# Substitutions in a minibinder against Apibacter TsaE

The target was the tRNA threonylcarbamoyladenosine biosynthesis protein TsaE from Apibacter.

Target sequence: MDFVINTFFDLDYVAKKIISNSKYKIFILNGNLGSGKTTLVKYLCKTLDCTDTVTSPTFSLVNEYLSPSGRIFHFDLYRIKCIEELINIGFYEYIDSGNYCFIEWPDICINELPEHHKILLNLINQNRHITFK

Starting binder sequence: MSGVKVRVEKVRAAIWYIPEKDYYIVSIMIAILKERNGKETKKRYRFFYEVPPSNLSKFILYKQTPGIDEEDRELVEKSLPKTVELAKKVLKAQ

Structure prediction before any mutation:
Amino acid sequence: MDFVINTFFDLDYVAKKIISNSKYKIFILNGNLGSGKTTLVKYLCKTLDCTDTVTSPTFSLVNEYLSPSGRIFHFDLYRIKCIEELINIGFYEYIDSGNYCFIEWPDICINELPEHHKILLNLINQNRHITFK
Amino acid sequence: MSGVKVRVEKVRAAIWYIPEKDYYIVSIMIAILKERNGKETKKRYRFFYEVPPSNLSKFILYKQTPGIDEEDRELVEKSLPKTVELAKKVLKAQ
């Protein structure tokens, strides 16, 4: 599915369509800095009825939110330099837990993930495009 | 085991070199598919080894999935050594 985003109200619709069409709980988010990854995660969490404040986990590496259906784990792996750092923070315990996981900057872990969805955020002709697979 | 059908769904291995520390990490994942009363679930078991370049046969387990469900134990214990031996061969061929 492909979406073109003009407003933040469009992100609420996009998040709802992503969740309603998903078969897995693990989502990787690719996109350049400022592409709206964390903002999209905010709307995805809202769609899952999460009431916690969603913020960027760039420095914390992982944020945990609570929803009626369980825990949500939100990762930013931008600052991770090697696989050993992932192992040491218990990353694989989170992704194997059966809870929702939203993973920003996923390159270092891509080959080790369970079944997952891919979200690509790009600027094309000054419009923000979101691809969901 | 009692009322549970189990099988290995997938086995995966990955090898990483850590230049700053001069050793390899070998990651092994064994996915078990379980069926109970027509309902299927999955459990993933991960094993992480450190391997010194000076002895590519010396796999030192340093982290793993906590615990192994009793119904999965036989399959995991059978699959893991075979996968480790394959990883050793791949590592030595480099």

All structures and binding effects described here were computed rather than measured and, however plausible, remain predictions.

## 1. R46L and Y62H

The first mutant combined R46L and Y62H. In the starting design, binder Arg46 on strand 3 lay against target Tyr92 and Asp96, formed salt bridges with Asp96 and Glu112, and hydrogen-bonded to the Glu112 backbone. Binder Tyr62 on strand 4 contacted target Ile87.

Predicted affinity fell sharply, and the starting design remained the baseline. The mutant could not be placed reliably on the target. Loss of the arginine's polar contacts was a plausible cause, although the substitutions were not separated.

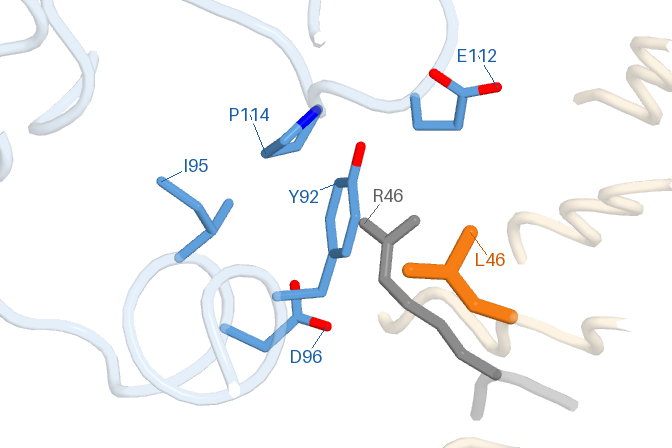
R46L, with the old side chain in gray, the new one in orange, and target Tyr92, Asp96 and Glu112 among the residues in blue. In every panel, a dashed line is a polar contact in that particular model; the text follows the consensus of the predictions, so the two can differ.

## 2. E50D

E50D shortened an acidic side chain on strand 3 that lay near the like charge of target Glu84. The substitution was predicted to be tolerated, with no clear gain, and was not kept. Asp50 made no stable target contact, and binder Tyr23 lost its hydrogen bond to Glu84, which may have offset any relief of repulsion.

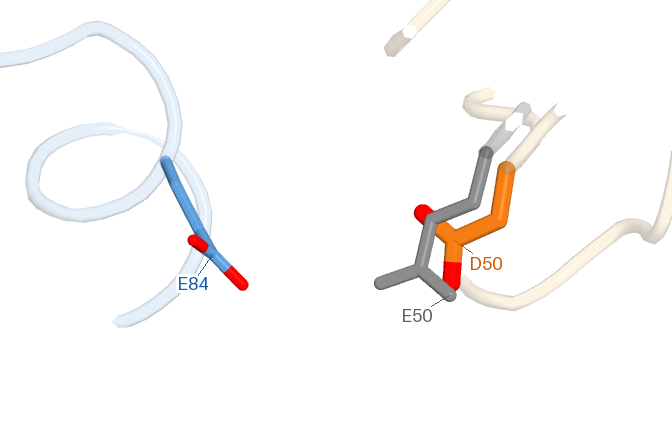
E50D beside target Glu84.

## 3. I18N

I18N replaced a strand 1 isoleucine that only grazed target Cys82, Ile83 and Glu84. The change was computed to be favorable, and this mutant became the baseline.

Asn18 rested against target Glu84 and hydrogen-bonded to it. Binder Tyr23 and Ile25 also packed against Glu84, while binder Lys21 lost its salt bridge to it and binder Glu50 was no longer close. An amide probably suited this carboxylate better than a hydrocarbon did.

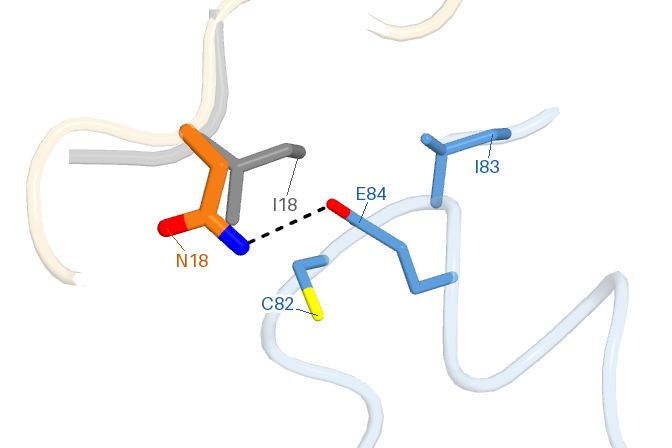
I18N with target Cys82, Ile83 and Glu84.

## 4. K10E and F48D

K10E altered a strand 1 residue with no stable target contact, and F48D replaced a strand 3 ring seated on target Ile87 and Tyr92. The pair was predicted to be severely damaging and was discarded. No reliable binding mode emerged. Placing a carboxylate against a hydrophobic patch was the likelier cause, but a contribution from K10E could not be excluded.

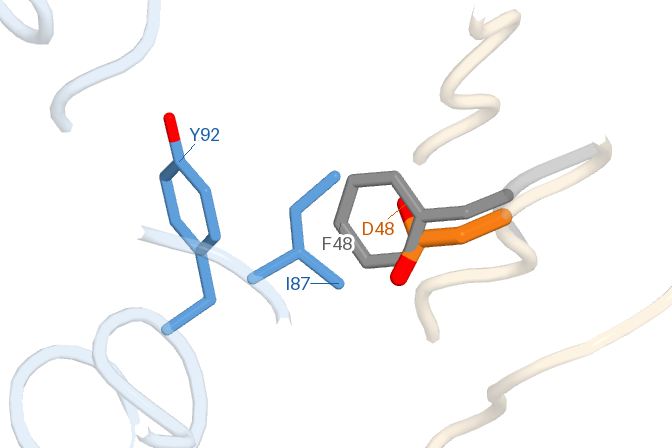
F48D with target Ile87 and Tyr92.

## 5. W16F

W16F reduced the size of a strand 1 aromatic residue that lay against target Ile83 and Glu112. Predicted affinity rose, and the substitution was carried forward. Phe16 kept the same partners, while binder Arg46 lost its salt bridge to target Glu112. The smaller ring may have fitted more easily, but the contacts did not explain the gain.

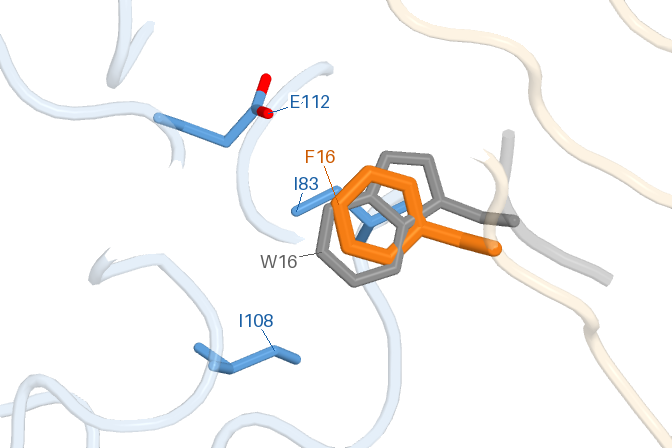
W16F with target Ile83, Ile108 and Glu112.

## 6. A31V

A31V enlarged a strand 2 residue that had no persistent contact with the target. The predicted effect was neutral, and the baseline was retained. Val31 likewise found no partner, and binder Arg46 ceased to pack against target Asp96 at no evident cost.

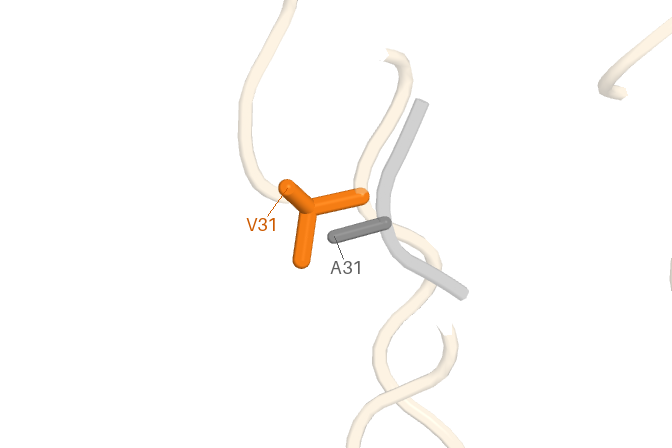
A31V, with no target residue near enough to be drawn.

## 7. R12L and F48Y

This mutant carried R12L and F48Y. Binder Arg12 on strand 1 had hydrogen-bonded to the backbone of target Asn111, and binder Phe48 had rested on target Ile87 and Tyr92. The mutant was expected to be a much weaker binder and was set aside.

The complex could not be modelled with confidence. A leucine side chain cannot donate a hydrogen bond, and the tyrosine hydroxyl may have been poorly accommodated on the hydrophobic patch, so either change could have contributed.

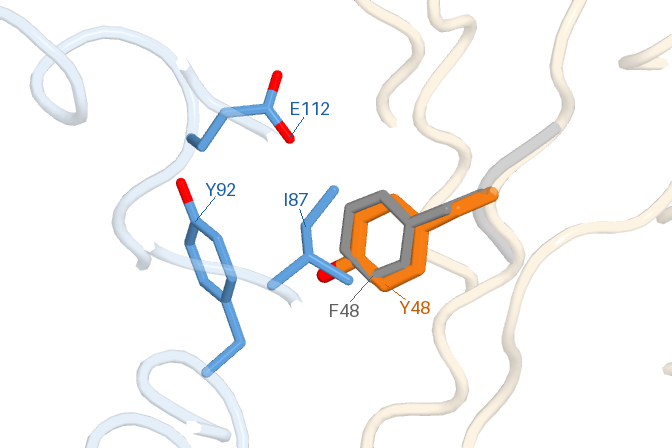
F48Y with target Ile87, Tyr92 and Glu112.

## 8. F48I

F48I alone exchanged the ring lying on target Ile87 and Tyr92 for a branched aliphatic side chain. The predicted effect was strongly negative, so Phe48 stayed. No dependable placement of the binder was obtained. Hydrophobicity alone appeared insufficient here, and the reach or flat face of the ring probably mattered.

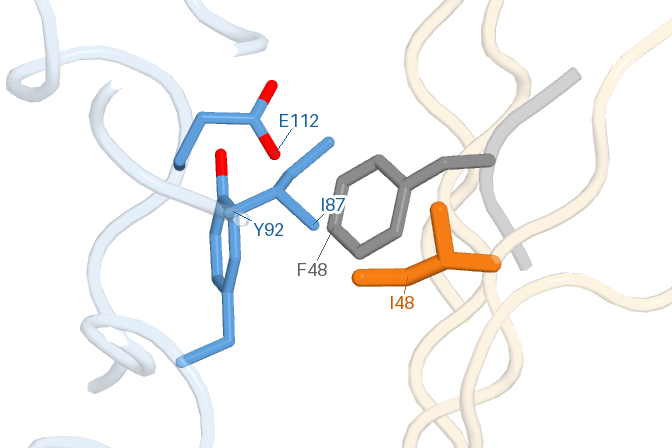
F48I with target Ile87, Tyr92 and Glu112.

## 9. R46Y

R46Y removed the arginine that contacted target Tyr92, paired with Asp96 and hydrogen-bonded to the Glu112 backbone. It was computed to be highly unfavorable and was not adopted.

Tyr46 still lay against target Tyr92 and Asp96 but made neither the salt bridge nor the hydrogen bond. Binder Arg44 gained a salt bridge and a backbone hydrogen bond with Asp96 without making up the loss, suggesting that position 46 needed polar contacts of its own.

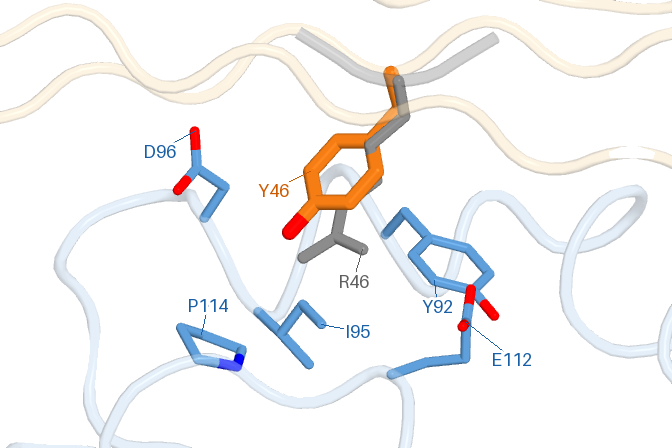
R46Y with nearby target residues, including Tyr92, Asp96 and Glu112.

## 10. R44N

R44N replaced a strand 3 arginine that lay across target Asp96 and Pro114 and formed a salt bridge with Glu115. Predicted affinity was essentially unchanged, and the baseline stood. Asn44 contacted target Asp96 and hydrogen-bonded to it, perhaps compensating for the lost ion pair.

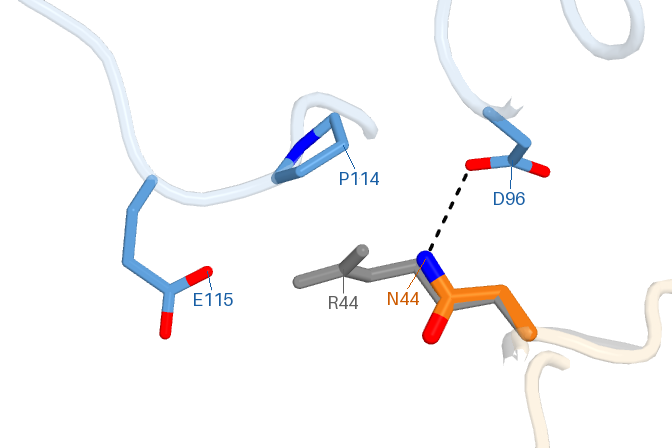
R44N with target Asp96, Pro114 and Glu115.

## 11. N18Q

N18Q added a methylene to the amide side chain that hydrogen-bonded to target Glu84. Predicted affinity fell, and Asn18 was kept.

Gln18 only brushed target Cys82 and Ile83, and binder Tyr23 and Ile25 no longer packed against Glu84. Binder Lys21 regained its salt bridge to that residue, but the like charge of binder Glu50 also returned. The longer amide seemed unable to adopt the geometry that asparagine had provided.

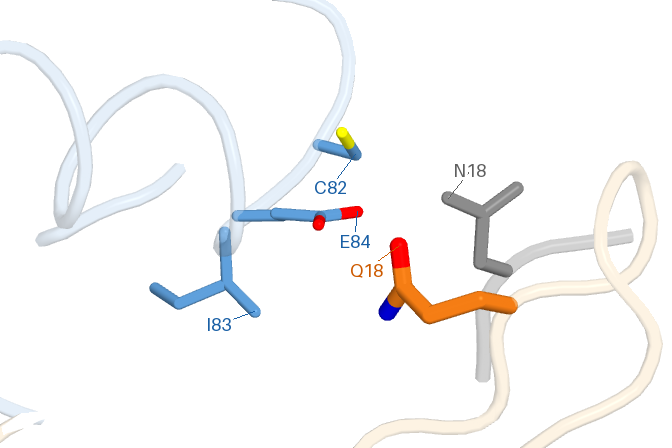
N18Q with target Cys82, Ile83 and Glu84.

## 12. Y23N

Y23N replaced a strand 2 tyrosine that touched target Glu84 and hydrogen-bonded to it. The change was computed to be neutral and was not carried forward. Asn23 had no lasting target contact. The tyrosine was apparently dispensable, possibly because binder Asn18 already engaged Glu84.

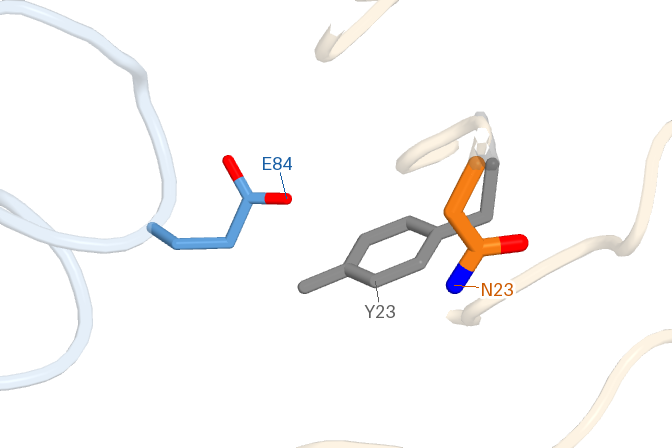
Y23N beside target Glu84.

## 13. R46K

R46K substituted an amine for the guanidinium of the binder residue that engaged target Tyr92, Asp96 and the Glu112 backbone. The substitution was predicted to be very damaging, leaving the baseline as it was.

Lys46 still touched target Tyr92 but paired with Glu112 instead of Asp96, and binder Arg44 took over the Asp96 salt bridge and the backbone hydrogen bond. Together with R46Y, this suggested that neither charge nor packing could replace a guanidinium spanning these groups from position 46.

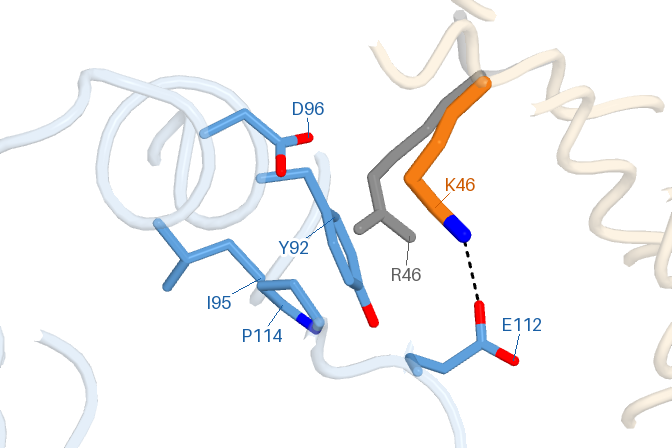
R46K with nearby target residues, including Tyr92, Asp96 and Glu112.

## 14. A14N

A14N extended a strand 1 alanine that scarcely reached target Glu112. The mutant was expected to be a stronger binder and became the baseline. Asn14 hydrogen-bonded to target Glu112 and to the Asn111 backbone, while binder Pro66 lost contact with target Glu93. The gain probably came from reaching polar groups that a methyl could not engage.

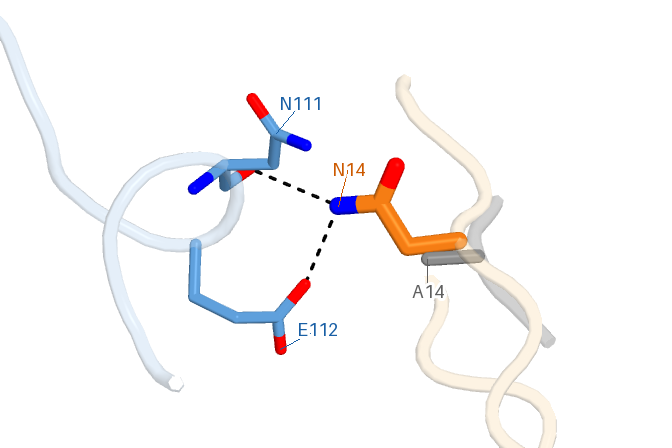
A14N with target Asn111 and Glu112.

## 15. N14Q

N14Q lengthened the side chain that linked target Glu112 and the Asn111 backbone. The predicted effect was negative, and Asn14 remained. Gln14 lay against Glu112 without hydrogen-bonding to either partner. As at position 18, the extra methylene likely put the amide out of register.

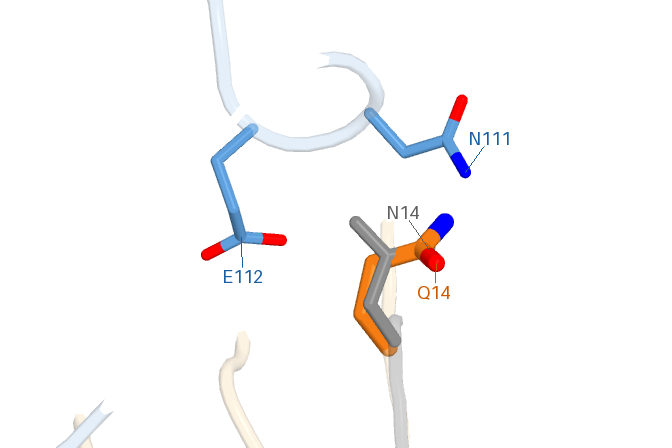
N14Q with target Asn111 and Glu112.

## 16. N14S and K42L

N14S shortened the binder residue bonded to target Asn111 and Glu112, and K42L replaced a strand 3 lysine paired with target Glu115. The combination was computed to be unfavorable and was dropped.

Ser14 kept a hydrogen bond to Glu112 but not to the Asn111 backbone, and Leu42 made no stable contact. The missing hydrogen bond, the missing salt bridge or both could have been responsible.

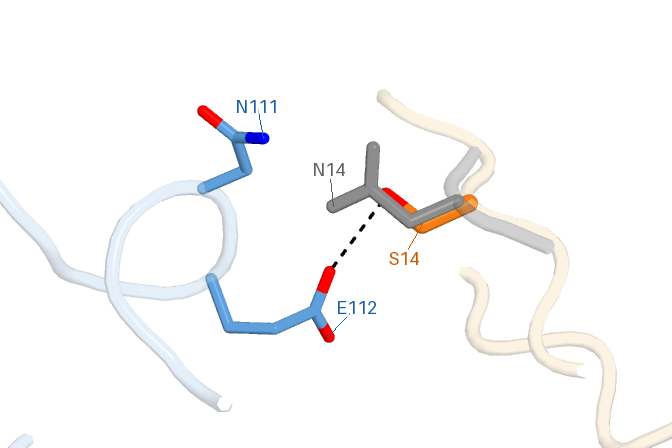
N14S with target Asn111 and Glu112.

## 17. F48I

F48I was made again, now in the baseline containing Asn14, where binder Phe48 still covered target Ile87 and Tyr92. Predicted affinity fell steeply, and phenylalanine was retained. This time a complex could be modelled: Ile48 touched Tyr92 but not Ile87, and binder Ser27 gained a hydrogen bond to Tyr92. This supported the inference that isoleucine could not span the patch.

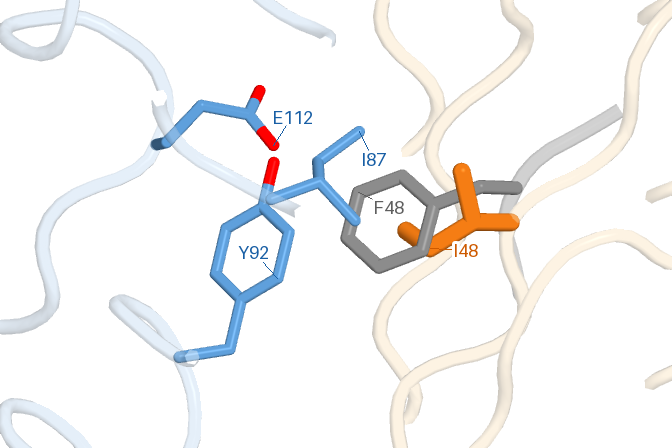
F48I alongside target Ile87, Tyr92 and Glu112.

## 18. F47H and G67K

F47H on strand 3 and G67K in a loop both altered residues with no persistent target contact. The pair was predicted to be advantageous, and both substitutions entered the baseline.

Neither new side chain made a stable contact. However, binder Lys63 formed a salt bridge with target Glu93, and binder Thr65 settled against Glu93 and hydrogen-bonded to it. The effect was probably indirect, perhaps through a shift in strand 4 and the adjoining loop, and could not be assigned to either substitution alone.

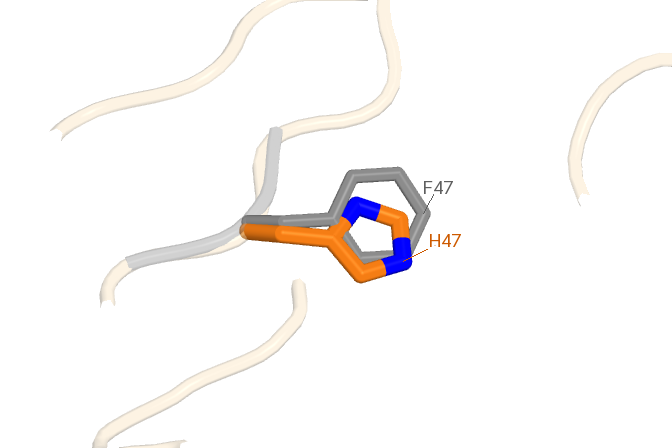
F47H, with no target residue near enough to be drawn.

## 19. R12F

R12F put an aromatic ring in place of the arginine that hydrogen-bonded to the backbone of target Asn111. It was predicted to be tolerated but offered no clear benefit, so Arg12 stayed. Phe12 lay against target Glu112, and this packing may have balanced the lost hydrogen bond.

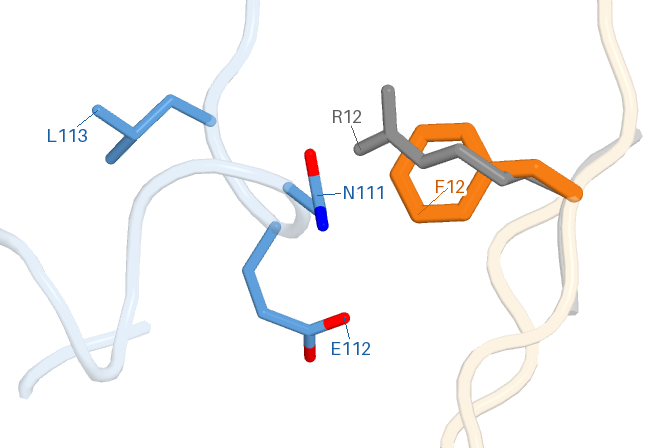
R12F with target Asn111, Glu112 and Leu113.

## Final design and target preferences

The best design carried A14N, W16F, I18N, F47H and G67K. It was expected to be a much stronger binder than the starting design, and its interface was modelled with confidence.

Final binder sequence: MSGVKVRVEKVRANIFYNPEKDYYIVSIMIAILKERNGKETKKRYRHFYEVPPSNLSKFILYKQTPKIDEEDRELVEKSLPKTVELAKKVLKAQ

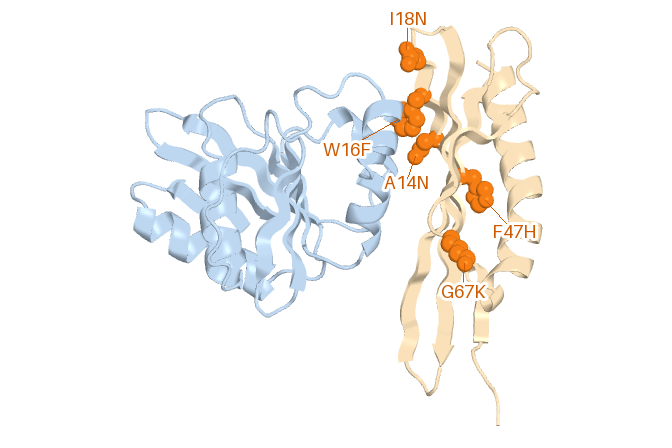
The final complex, with the target in pale blue, the binder in pale orange and side chains that differ from the start as orange spheres.

The predictions favored a binder anchored by Phe48 and Arg46 on strand 3. Position 48 suited a phenyl ring spanning target Ile87 and Tyr92, and position 46 suited a guanidinium linking target Asp96 to the Glu112 backbone. On strand 1, they favored short amides, with Asn14 facing target Asn111 and Glu112 and Asn18 facing target Glu84. Between them, phenylalanine was preferred to tryptophan against target Ile83. Polar contacts from binder Lys63 and Thr65 to target Glu93 accompanied a further predicted gain, while binder positions 12, 23, 31, 44 and 50 each accepted a substitution with little effect.

The predictions argued against isoleucine at binder position 48, lysine or tyrosine at 46, and glutamine at 14 or 18. At these sites, keeping the general chemistry was not enough, and side-chain length and shape appeared to matter as well.